# Mutating a nanobody against a BolA family regulator

The starting design was a 125-residue nanobody (VHH) set against helices, loops and a strand of a BolA family transcriptional regulator from Pseudomonadota. All structures and binding effects described here were computed, and none was measured at the bench.

Target sequence: MTSTLDLIREKLAVLEPEHISLEDDSAAHAGHAGAREGGHYQLTIVSAAFTGLNRVARHRLVYQTLGELMQTRIHALAIQALSPDEL

Starting nanobody: QVQLVESGGGVVQPGRSLRLSCAASGSISGIKLMGWYRQAPGKQRELVASIFRKIGLTNYADSVKGRFTISRDNSKNTMYLQMNSLKPEDTAVYYCYAIARIRTLTGRKRYNHYWGQGTQVTVSS

Here is the predicted structure of the unmutated complex.
């Protein structure tokens, strides 16, 4: 069985991240209405794909890369997206 | 080392099209991202469009979305910017840009940035 975390990691692999940290934060939000519809995740990702992009464009790229997972599996996603130059 | 050579700039009337090309040569196997920046007189250099890896994750500045299309021909190691419906506001020097990943002798990963010399695009009525 493929977990939501595994699916997210698989989708984000196309960005060839130098670093990726993905945490399921759903337990901290247990009992909230959103928890019944999907999980809460925290993502830190470092990729050259973000070079030159402002925060909005980086988030858009992540959402675009995750595609339908954003509608089906992910209720809330906190994103820290960095270029390698920002480390 | 990577060398980037732009072509295709020129003077056109509003509403017309131009196609910019950027040929990459040298140690190109490490290139992760290519793109176009532009700088208009009195303005800061801004990202216009970028394309990541051979499979082409693309990004566009909002001001050009729907009018410009970035693409890459991997067999020719050439990136293109198709610029349709050009406006006077698109007047700028356009720079080809690339980031390549290089591994040092210690195995550490580093990124080198490469710039072309620029090509002038002028859109005048």
């Amino acid at each position: 069985m493929t977990s939501t975390l595994d699916l997210i990691r698989e989708k984000l692999a196309v960005l060839e991240p130098e670093h990726i940290s993905l945490e399921d934060d759903s337990a901290a939000h247990a009992g909230h209405a959103g928890a019944r519809e999907g999980g809460h995740y925290q993502l830190t990702i470092v990729s050259a794909a973000f070079t030159g992009l402002n925060r909005v464009a980086r988030h858009r790229l992540v959402y675009q890369t995750l595609g339908e997972l954003m509608q089906t599996r992910i209720h809330a996603l906190a994103i820290q997206a960095l270029s390698p130059d920002e480390l | 080392q990577v060398q980037l050579v732009e072509s295709g700039g020129g003077v056109v009337q509003p509403g017309r099209s131009l196609r910019l090309s950027c040929a990459a040569s040298g140690s190109i196997s490490g290139i992760k991202l290519m793109g176009w920046y532009r700088q208009a007189p009195g303005k800061q250099r801004e990202l216009v469009a970028s394309i990541f890896r051979k499979i082409g994750l693309t990004n566009y500045a909002d001001s050009v979305k729907g009018r410009f299309t970035i693409s890459r021909d991997n067999s020719k190691n050439t990136m293109y910017l198709q610029m349709n419906s050009l406006k006077p506001e698109d007047t700028a020097v356009y720079y080809c840009y690339a980031i390549a990943r290089i591994r040092t002798l210690t195995g550490r990963k580093r990124y080198n940035h490469y710039w072309g010399q620029g090509t002038q695009v002028t859109v005048s009525s």

Residues are numbered sequentially along each chain, with no antibody scheme. The nanobody's Lys32 (CDR1), Arg53 (CDR2) and Arg101 (CDR3) formed salt bridges to the target's Glu16 and Glu18, while its Leu33 and Phe52 covered the target's Ala49. A script chose the mutations, all in the nanobody, and each mutant was compared with its parent, the best design up to that point.

## His113 to Thr

His113, in CDR3, hydrogen-bonded to the target's Asp85. With threonine there, predicted binding was far weaker, and the model found no reliable pose. Threonine can form hydrogen bonds, but was probably too short to reach the aspartate.

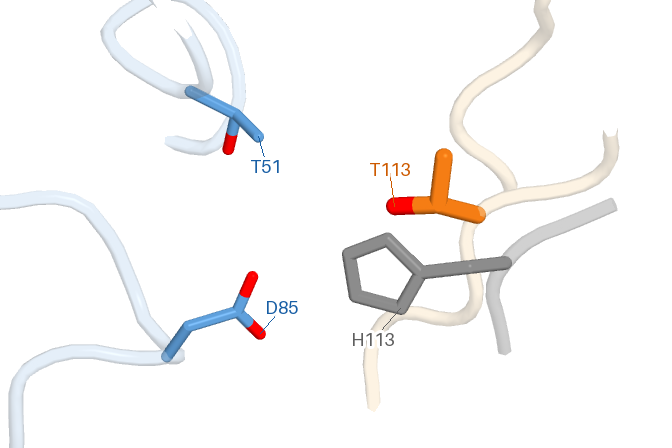
His113 to Thr near target Thr51 and Asp85, with the old side chain gray, the new one orange and target residues blue. Each close-up shows one of several predicted models, with close polar atoms joined by dashes; some don't hold up in repeat predictions, and the text doesn't count them.

## Arg53 to Leu and His113 to Met

Arg53 paired with the target's Glu16, and His113 with its Asp85. This mutant was predicted to bind more weakly, and its placement was uncertain. Neither hydrophobic replacement offers a carboxylate a polar partner, so either could have been responsible.

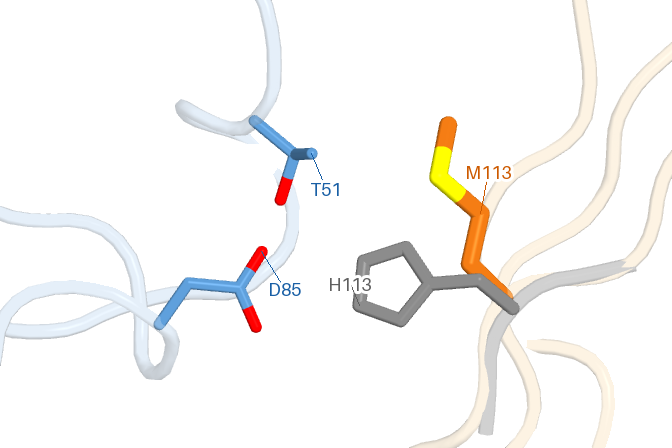
His113 to Met, overlaid on the parent's pose, with target Thr51 and Asp85.

## Asn59 to Phe and Tyr111 to Met

Asn59, in CDR2, lay against the target's Leu53. Tyr111, in CDR3, hydrogen-bonded to the target's Glu18 and rested on Ala48 and Pro84. The pair was predicted to diminish binding, and no dependable pose emerged. Losing tyrosine's ring and hydroxyl may have mattered, as may the added bulk at 59.

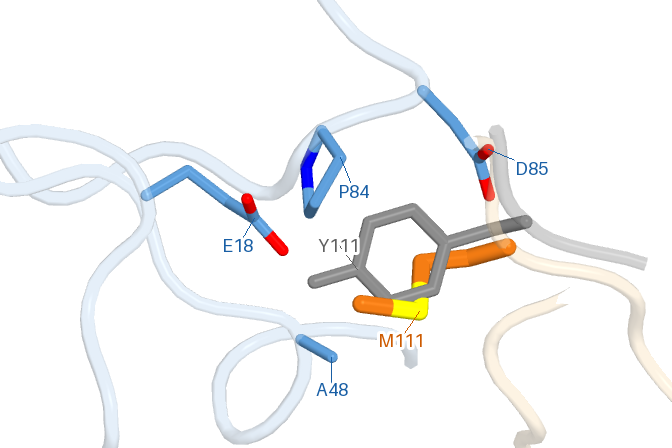
Tyr111 to Met beside target Glu18, Ala48, Pro84 and Asp85.

## Tyr111 to Arg

Here only Tyr111 changed, the residue spanning the target's Glu18, Ala48 and Pro84. By the model, the mutant was much less likely to bind, and it could not be docked with confidence. Arginine might seem suited to the nearby acids, but a flexible, charged chain probably could not replace a flat ring against alanine and proline.

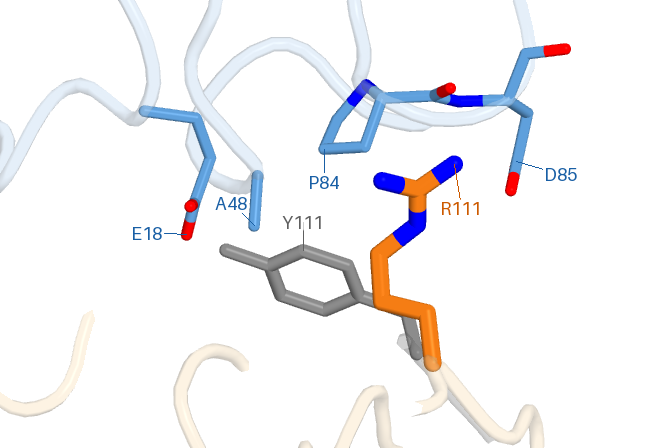
Tyr111 to Arg, overlaid on the parent's pose, with target Glu18, Ala48, Pro84 and Asp85.

## Ile55 to Tyr, Thr58 to Asn and His113 to Phe

Ile55 touched the target's Val14, Thr58 had no consistent partner, and His113 bonded to the target's Asp85. Predicted binding fell sharply, leaving no trustworthy pose. Phenylalanine retains a ring but cannot make histidine's hydrogen bond, although the CDR2 mutations may also have contributed.

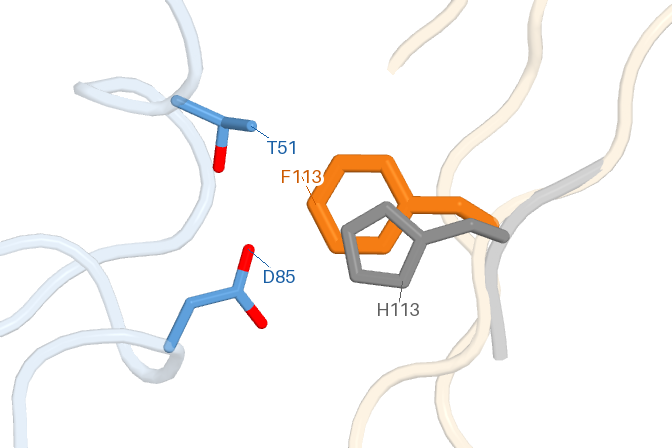
His113 to Phe, overlaid on the parent's pose, with target Thr51 and Asp85.

## Leu57 to Ser and Arg101 to Ile

Leu57, in CDR2, grazed the target's Val14 and Leu15, and Arg101 formed a salt bridge with its Glu18. The mutant was predicted to bind far more weakly and had no settled position. Removing both a hydrophobic side chain and a charge pair offered two plausible causes.

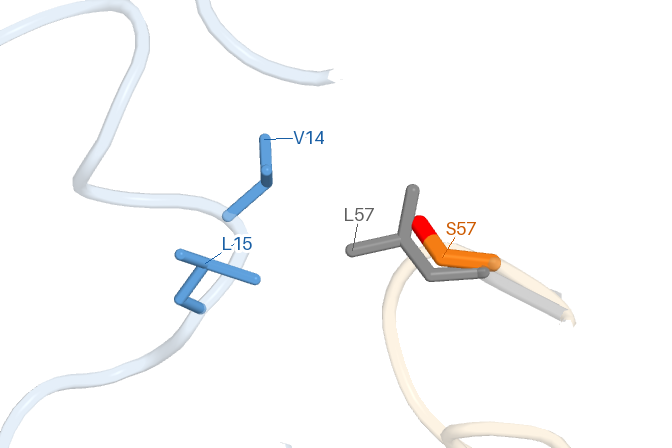
Leu57 to Ser, overlaid on the parent's pose, with target Val14 and Leu15.

## Lys109 to Tyr, Tyr111 to Arg and His113 to Glu

In CDR3, Lys109 brushed the target's Glu18, Tyr111 bonded to it, and His113 bonded to the target's Asp85. Together the mutations were predicted to diminish binding greatly, with no credible pose. Arg111 had already been costly alone, and Glu113 would probably repel Asp85.

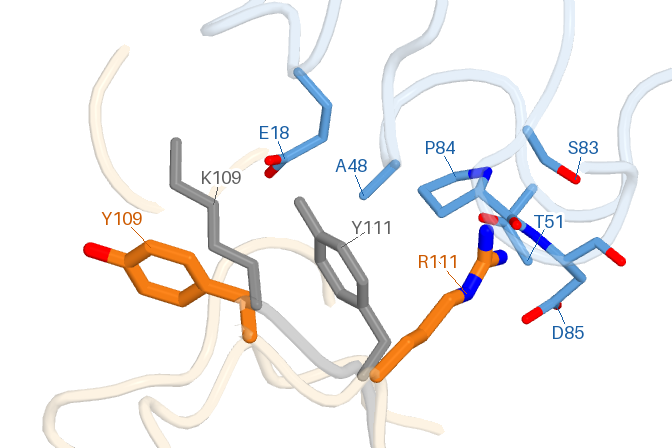
Tyr111 to Arg and Lys109 to Tyr, overlaid on the parent's pose, near target Glu18, Ala48, Pro84 and Asp85.

## Phe52 to Tyr and His113 to Tyr

Phe52 sat against the target's Leu15, Glu16, Ala48 and Ala49, while His113 held its Asp85. Predicted binding was much weaker, and the pose was unreliable. The earlier losses made position 113 the likelier cause, though neither tyrosine was tested alone.

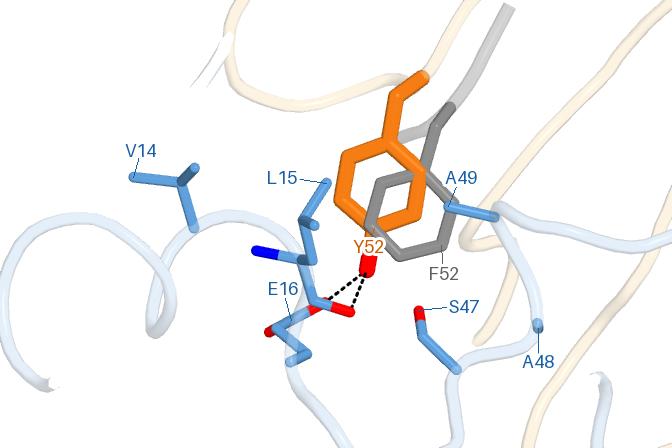
Phe52 to Tyr near target Leu15, Glu16, Ala48 and Ala49.

## Leu57 to Phe

Leu57 made only glancing contact with the target's Val14 and Leu15. Phenylalanine was predicted to boost binding greatly, and this mutant became the parent. The ring lay against Arg60 and Leu61 on a target helix, probably burying nonpolar surface that leucine had left uncovered. Nearby, the nanobody's Lys54 replaced Arg53 in a salt bridge to the target's Glu16.

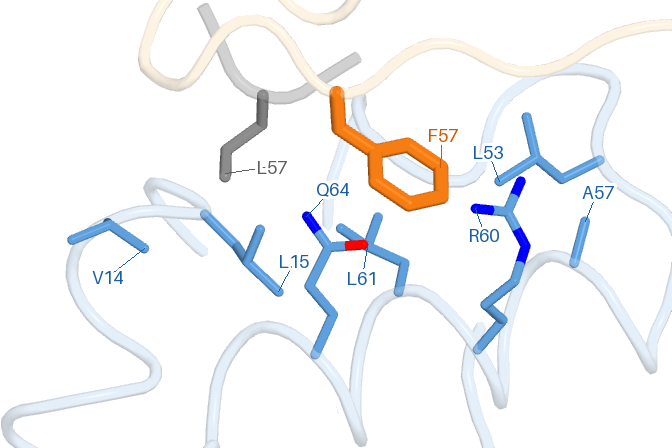
Leu57 to Phe with target Val14, Leu15, Arg60 and Leu61.

## Lys32 to Arg

Lys32 paired with the target's Glu16 and now also touched its Ala48. The arginine mutant was predicted to bind more weakly. It kept both interactions, while the nanobody's Tyr97 lost contact with the target's Thr51. These small shifts did not clearly explain the result.

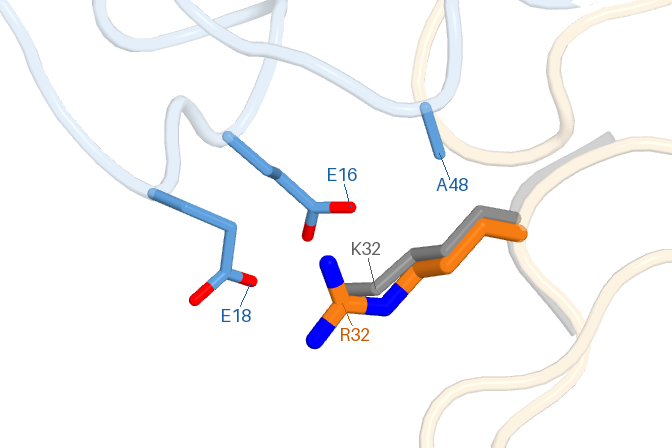
Lys32 to Arg beside target Glu16, Glu18 and Ala48.

## Arg101 to Glu and Tyr111 to Phe

Both residues engaged the target's Glu18, Arg101 through a salt bridge and Tyr111 through a hydrogen bond. The model made this mutant far less likely to bind. Glu101 put a negative charge beside Glu18, and Phe111 lost the hydrogen bond and its contact with the target's Ala48. Repulsion and the missing hydroxyl could both have contributed.

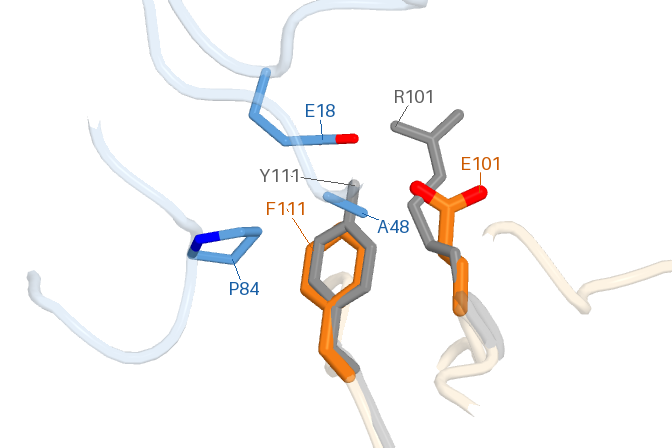
Tyr111 to Phe and Arg101 to Glu near target Glu18, Ala48 and Pro84.

## Phe52 to Tyr and Ile99 to Leu

In this parent, Phe52 touched the target's Leu15 and Ala49, and Ile99, in CDR3, its Ala48. The mutant was predicted to bind more tightly and was carried forward. Tyr52 stayed on Ala49 and hydrogen-bonded to the target's Glu16 and Leu15 backbone, while Leu99 reached both Ala48 and Thr51. The nanobody's Asn59 also bonded to the target's Arg60, though Lys54 lost its salt bridge. Either mutation may have helped, and Tyr52 was evidently tolerated with Phe57 and His113 present.

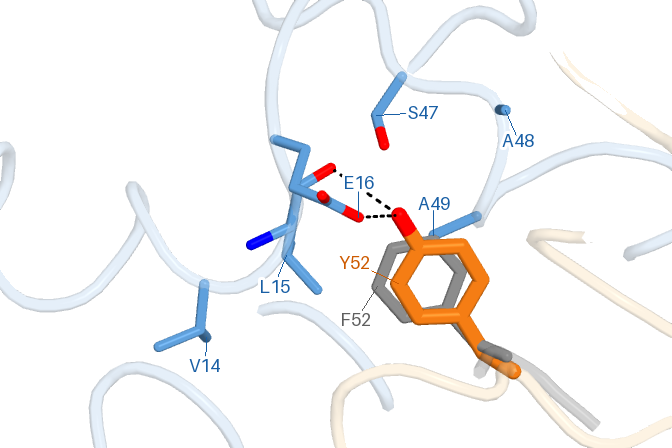
Phe52 to Tyr among target Leu15, Glu16, Ala48 and Ala49.

## Lys32 to Arg, Leu33 to Ile and Gly56 to Asp

Lys32 paired with the target's Glu16, Leu33 covered its Ala49, and Gly56 had no stable contact. Predicted binding was stronger, making this the new parent. Arg32 and Ile33 kept those partners, and Asp56 made a backbone hydrogen bond with the target's Gln64. The nanobody's Arg101 and Lys109 now met Glu16, while Tyr52 traded its hydrogen bonds for one to the Ala49 backbone. Since Arg32 alone had been unfavorable earlier, the gain probably depended on the accompanying mutations or the changed parent.

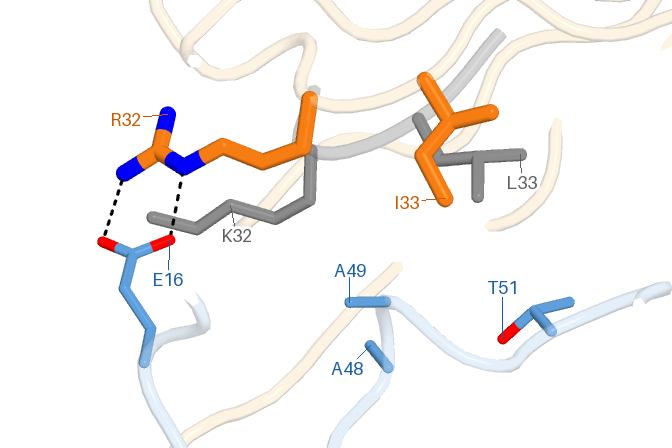
Leu33 to Ile and Lys32 to Arg beside target Glu16, Ala48 and Ala49.

## Thr58 to Ile

Thr58 now made a backbone hydrogen bond with the target's Arg60. Isoleucine left predicted binding essentially unchanged, and the parent was kept. The bond persisted, presumably because it did not depend on the side chain at 58.

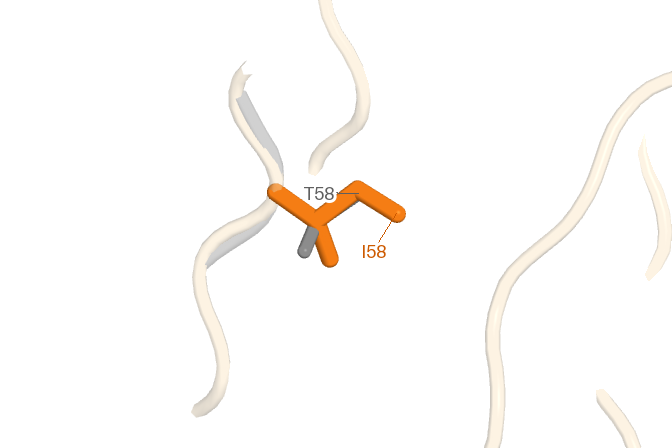
Close-up of Thr58 to Ile, with no target residue near enough to draw.

## Ile33 to Asp, Asp56 to Arg and Thr58 to Tyr

Ile33 covered the target's Ala49, while Asp56 and Thr58 made backbone hydrogen bonds with its Gln64 and Arg60. The combination was predicted to bind much more weakly. Tyr58 kept its bond, but Asp33 and Arg56 scarcely reached the target, and His113 lost its bond to the target's Asp85. A carboxylate probably suited the alanine patch poorly, though its effect was not isolated.

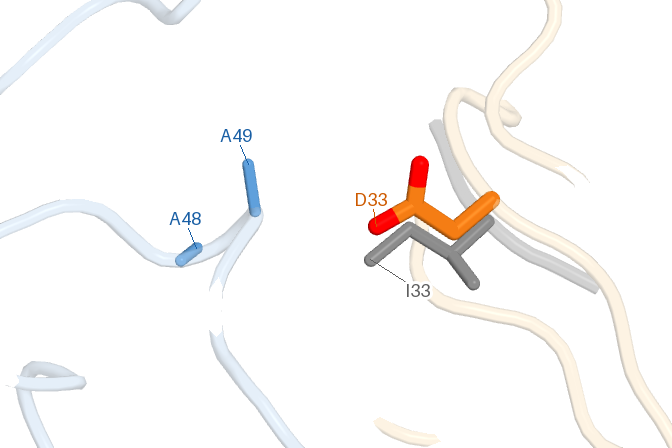
Ile33 to Asp near target Ala48 and Ala49.

## Leu99 to Glu and His113 to Tyr

Leu99 rested on the target's Ala48, and His113 bonded to its Asp85. Predicted binding dropped steeply, and the model no longer placed the nanobody reliably. A charge against a nonpolar patch and the loss of histidine were both plausible causes.

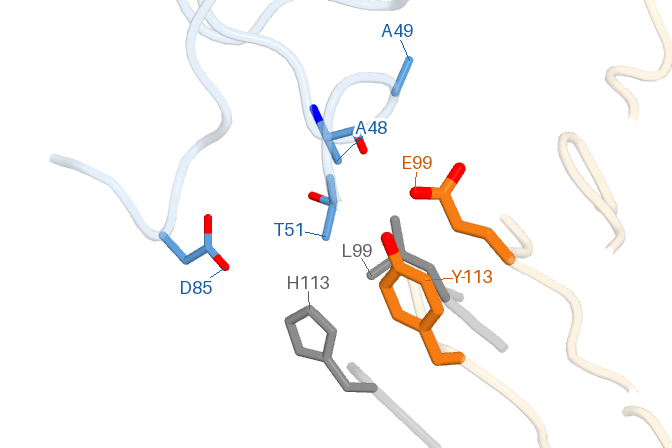
His113 to Tyr and Leu99 to Glu near target Ala48, Thr51 and Asp85.

## Arg32 to Tyr, Asp56 to Asn and Asn59 to Glu

Arg32 paired with the target's Glu16, Asp56 bonded to its Gln64, and Asn59 touched its Leu53. This mutant was less likely to bind, by the model. Asn56 kept the backbone bond, and Glu59 gained a salt bridge to the target's Arg60. However, Tyr32 lay on the target's Ala48 and Ala49 with no bridge to Glu16, and the nanobody's Lys109 left both target glutamates. Those losses may have outweighed the new charge pair.

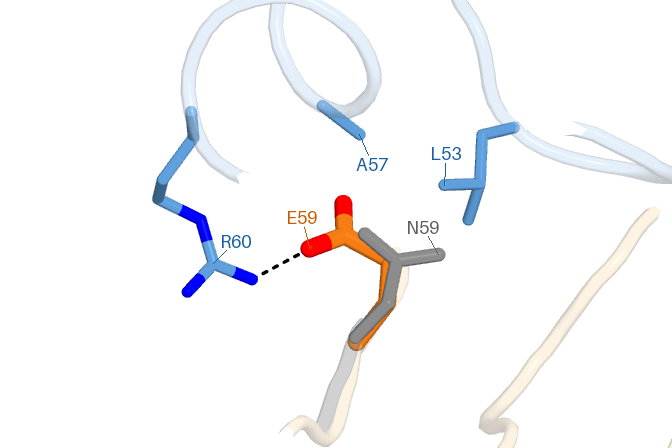
Asn59 to Glu beside target Leu53, Ala57 and Arg60.

## What this target wants from a binder

The best design carried Arg32, Ile33, Tyr52, Asp56, Phe57 and Leu99. It was predicted to bind far more tightly than the start, with a confidently modelled interface.

Final nanobody: QVQLVESGGGVVQPGRSLRLSCAASGSISGIRIMGWYRQAPGKQRELVASIYRKIDFTNYADSVKGRFTISRDNSKNTMYLQMNSLKPEDTAVYYCYALARIRTLTGRKRYNHYWGQGTQVTVSS

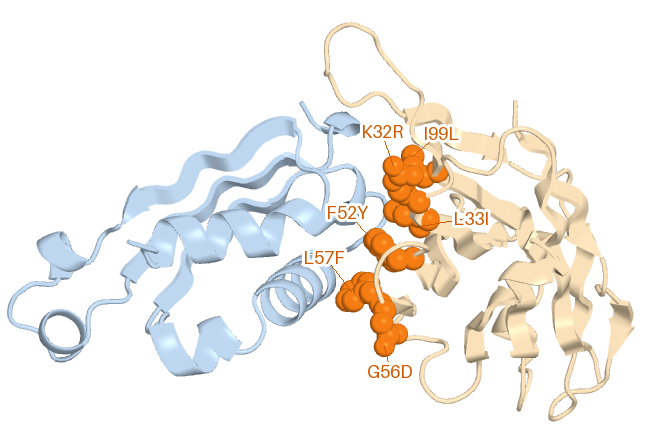
The final complex, with the target pale blue, the nanobody pale orange and side chains that differ from the start as orange spheres.

The predictions favored an aromatic ring at nanobody position 57 against the target's Arg60 and Leu61, the only mutation that helped on its own. They also favored uncharged side chains at 33, 52, 99 and 111 over the target's Ala48 and Ala49, and positive charges at 32 and 101 facing its Glu16 and Glu18. Nanobody positions 56 and 58 made backbone bonds, and 58 accepted isoleucine without a predicted cost.

The predictions argued for keeping Tyr111 and the bond from His113 to the target's Asp85, since every mutant that replaced either residue fared worse. They disfavored acids facing the target's acids and charges on its alanine patch, although that evidence came mostly from combined mutations.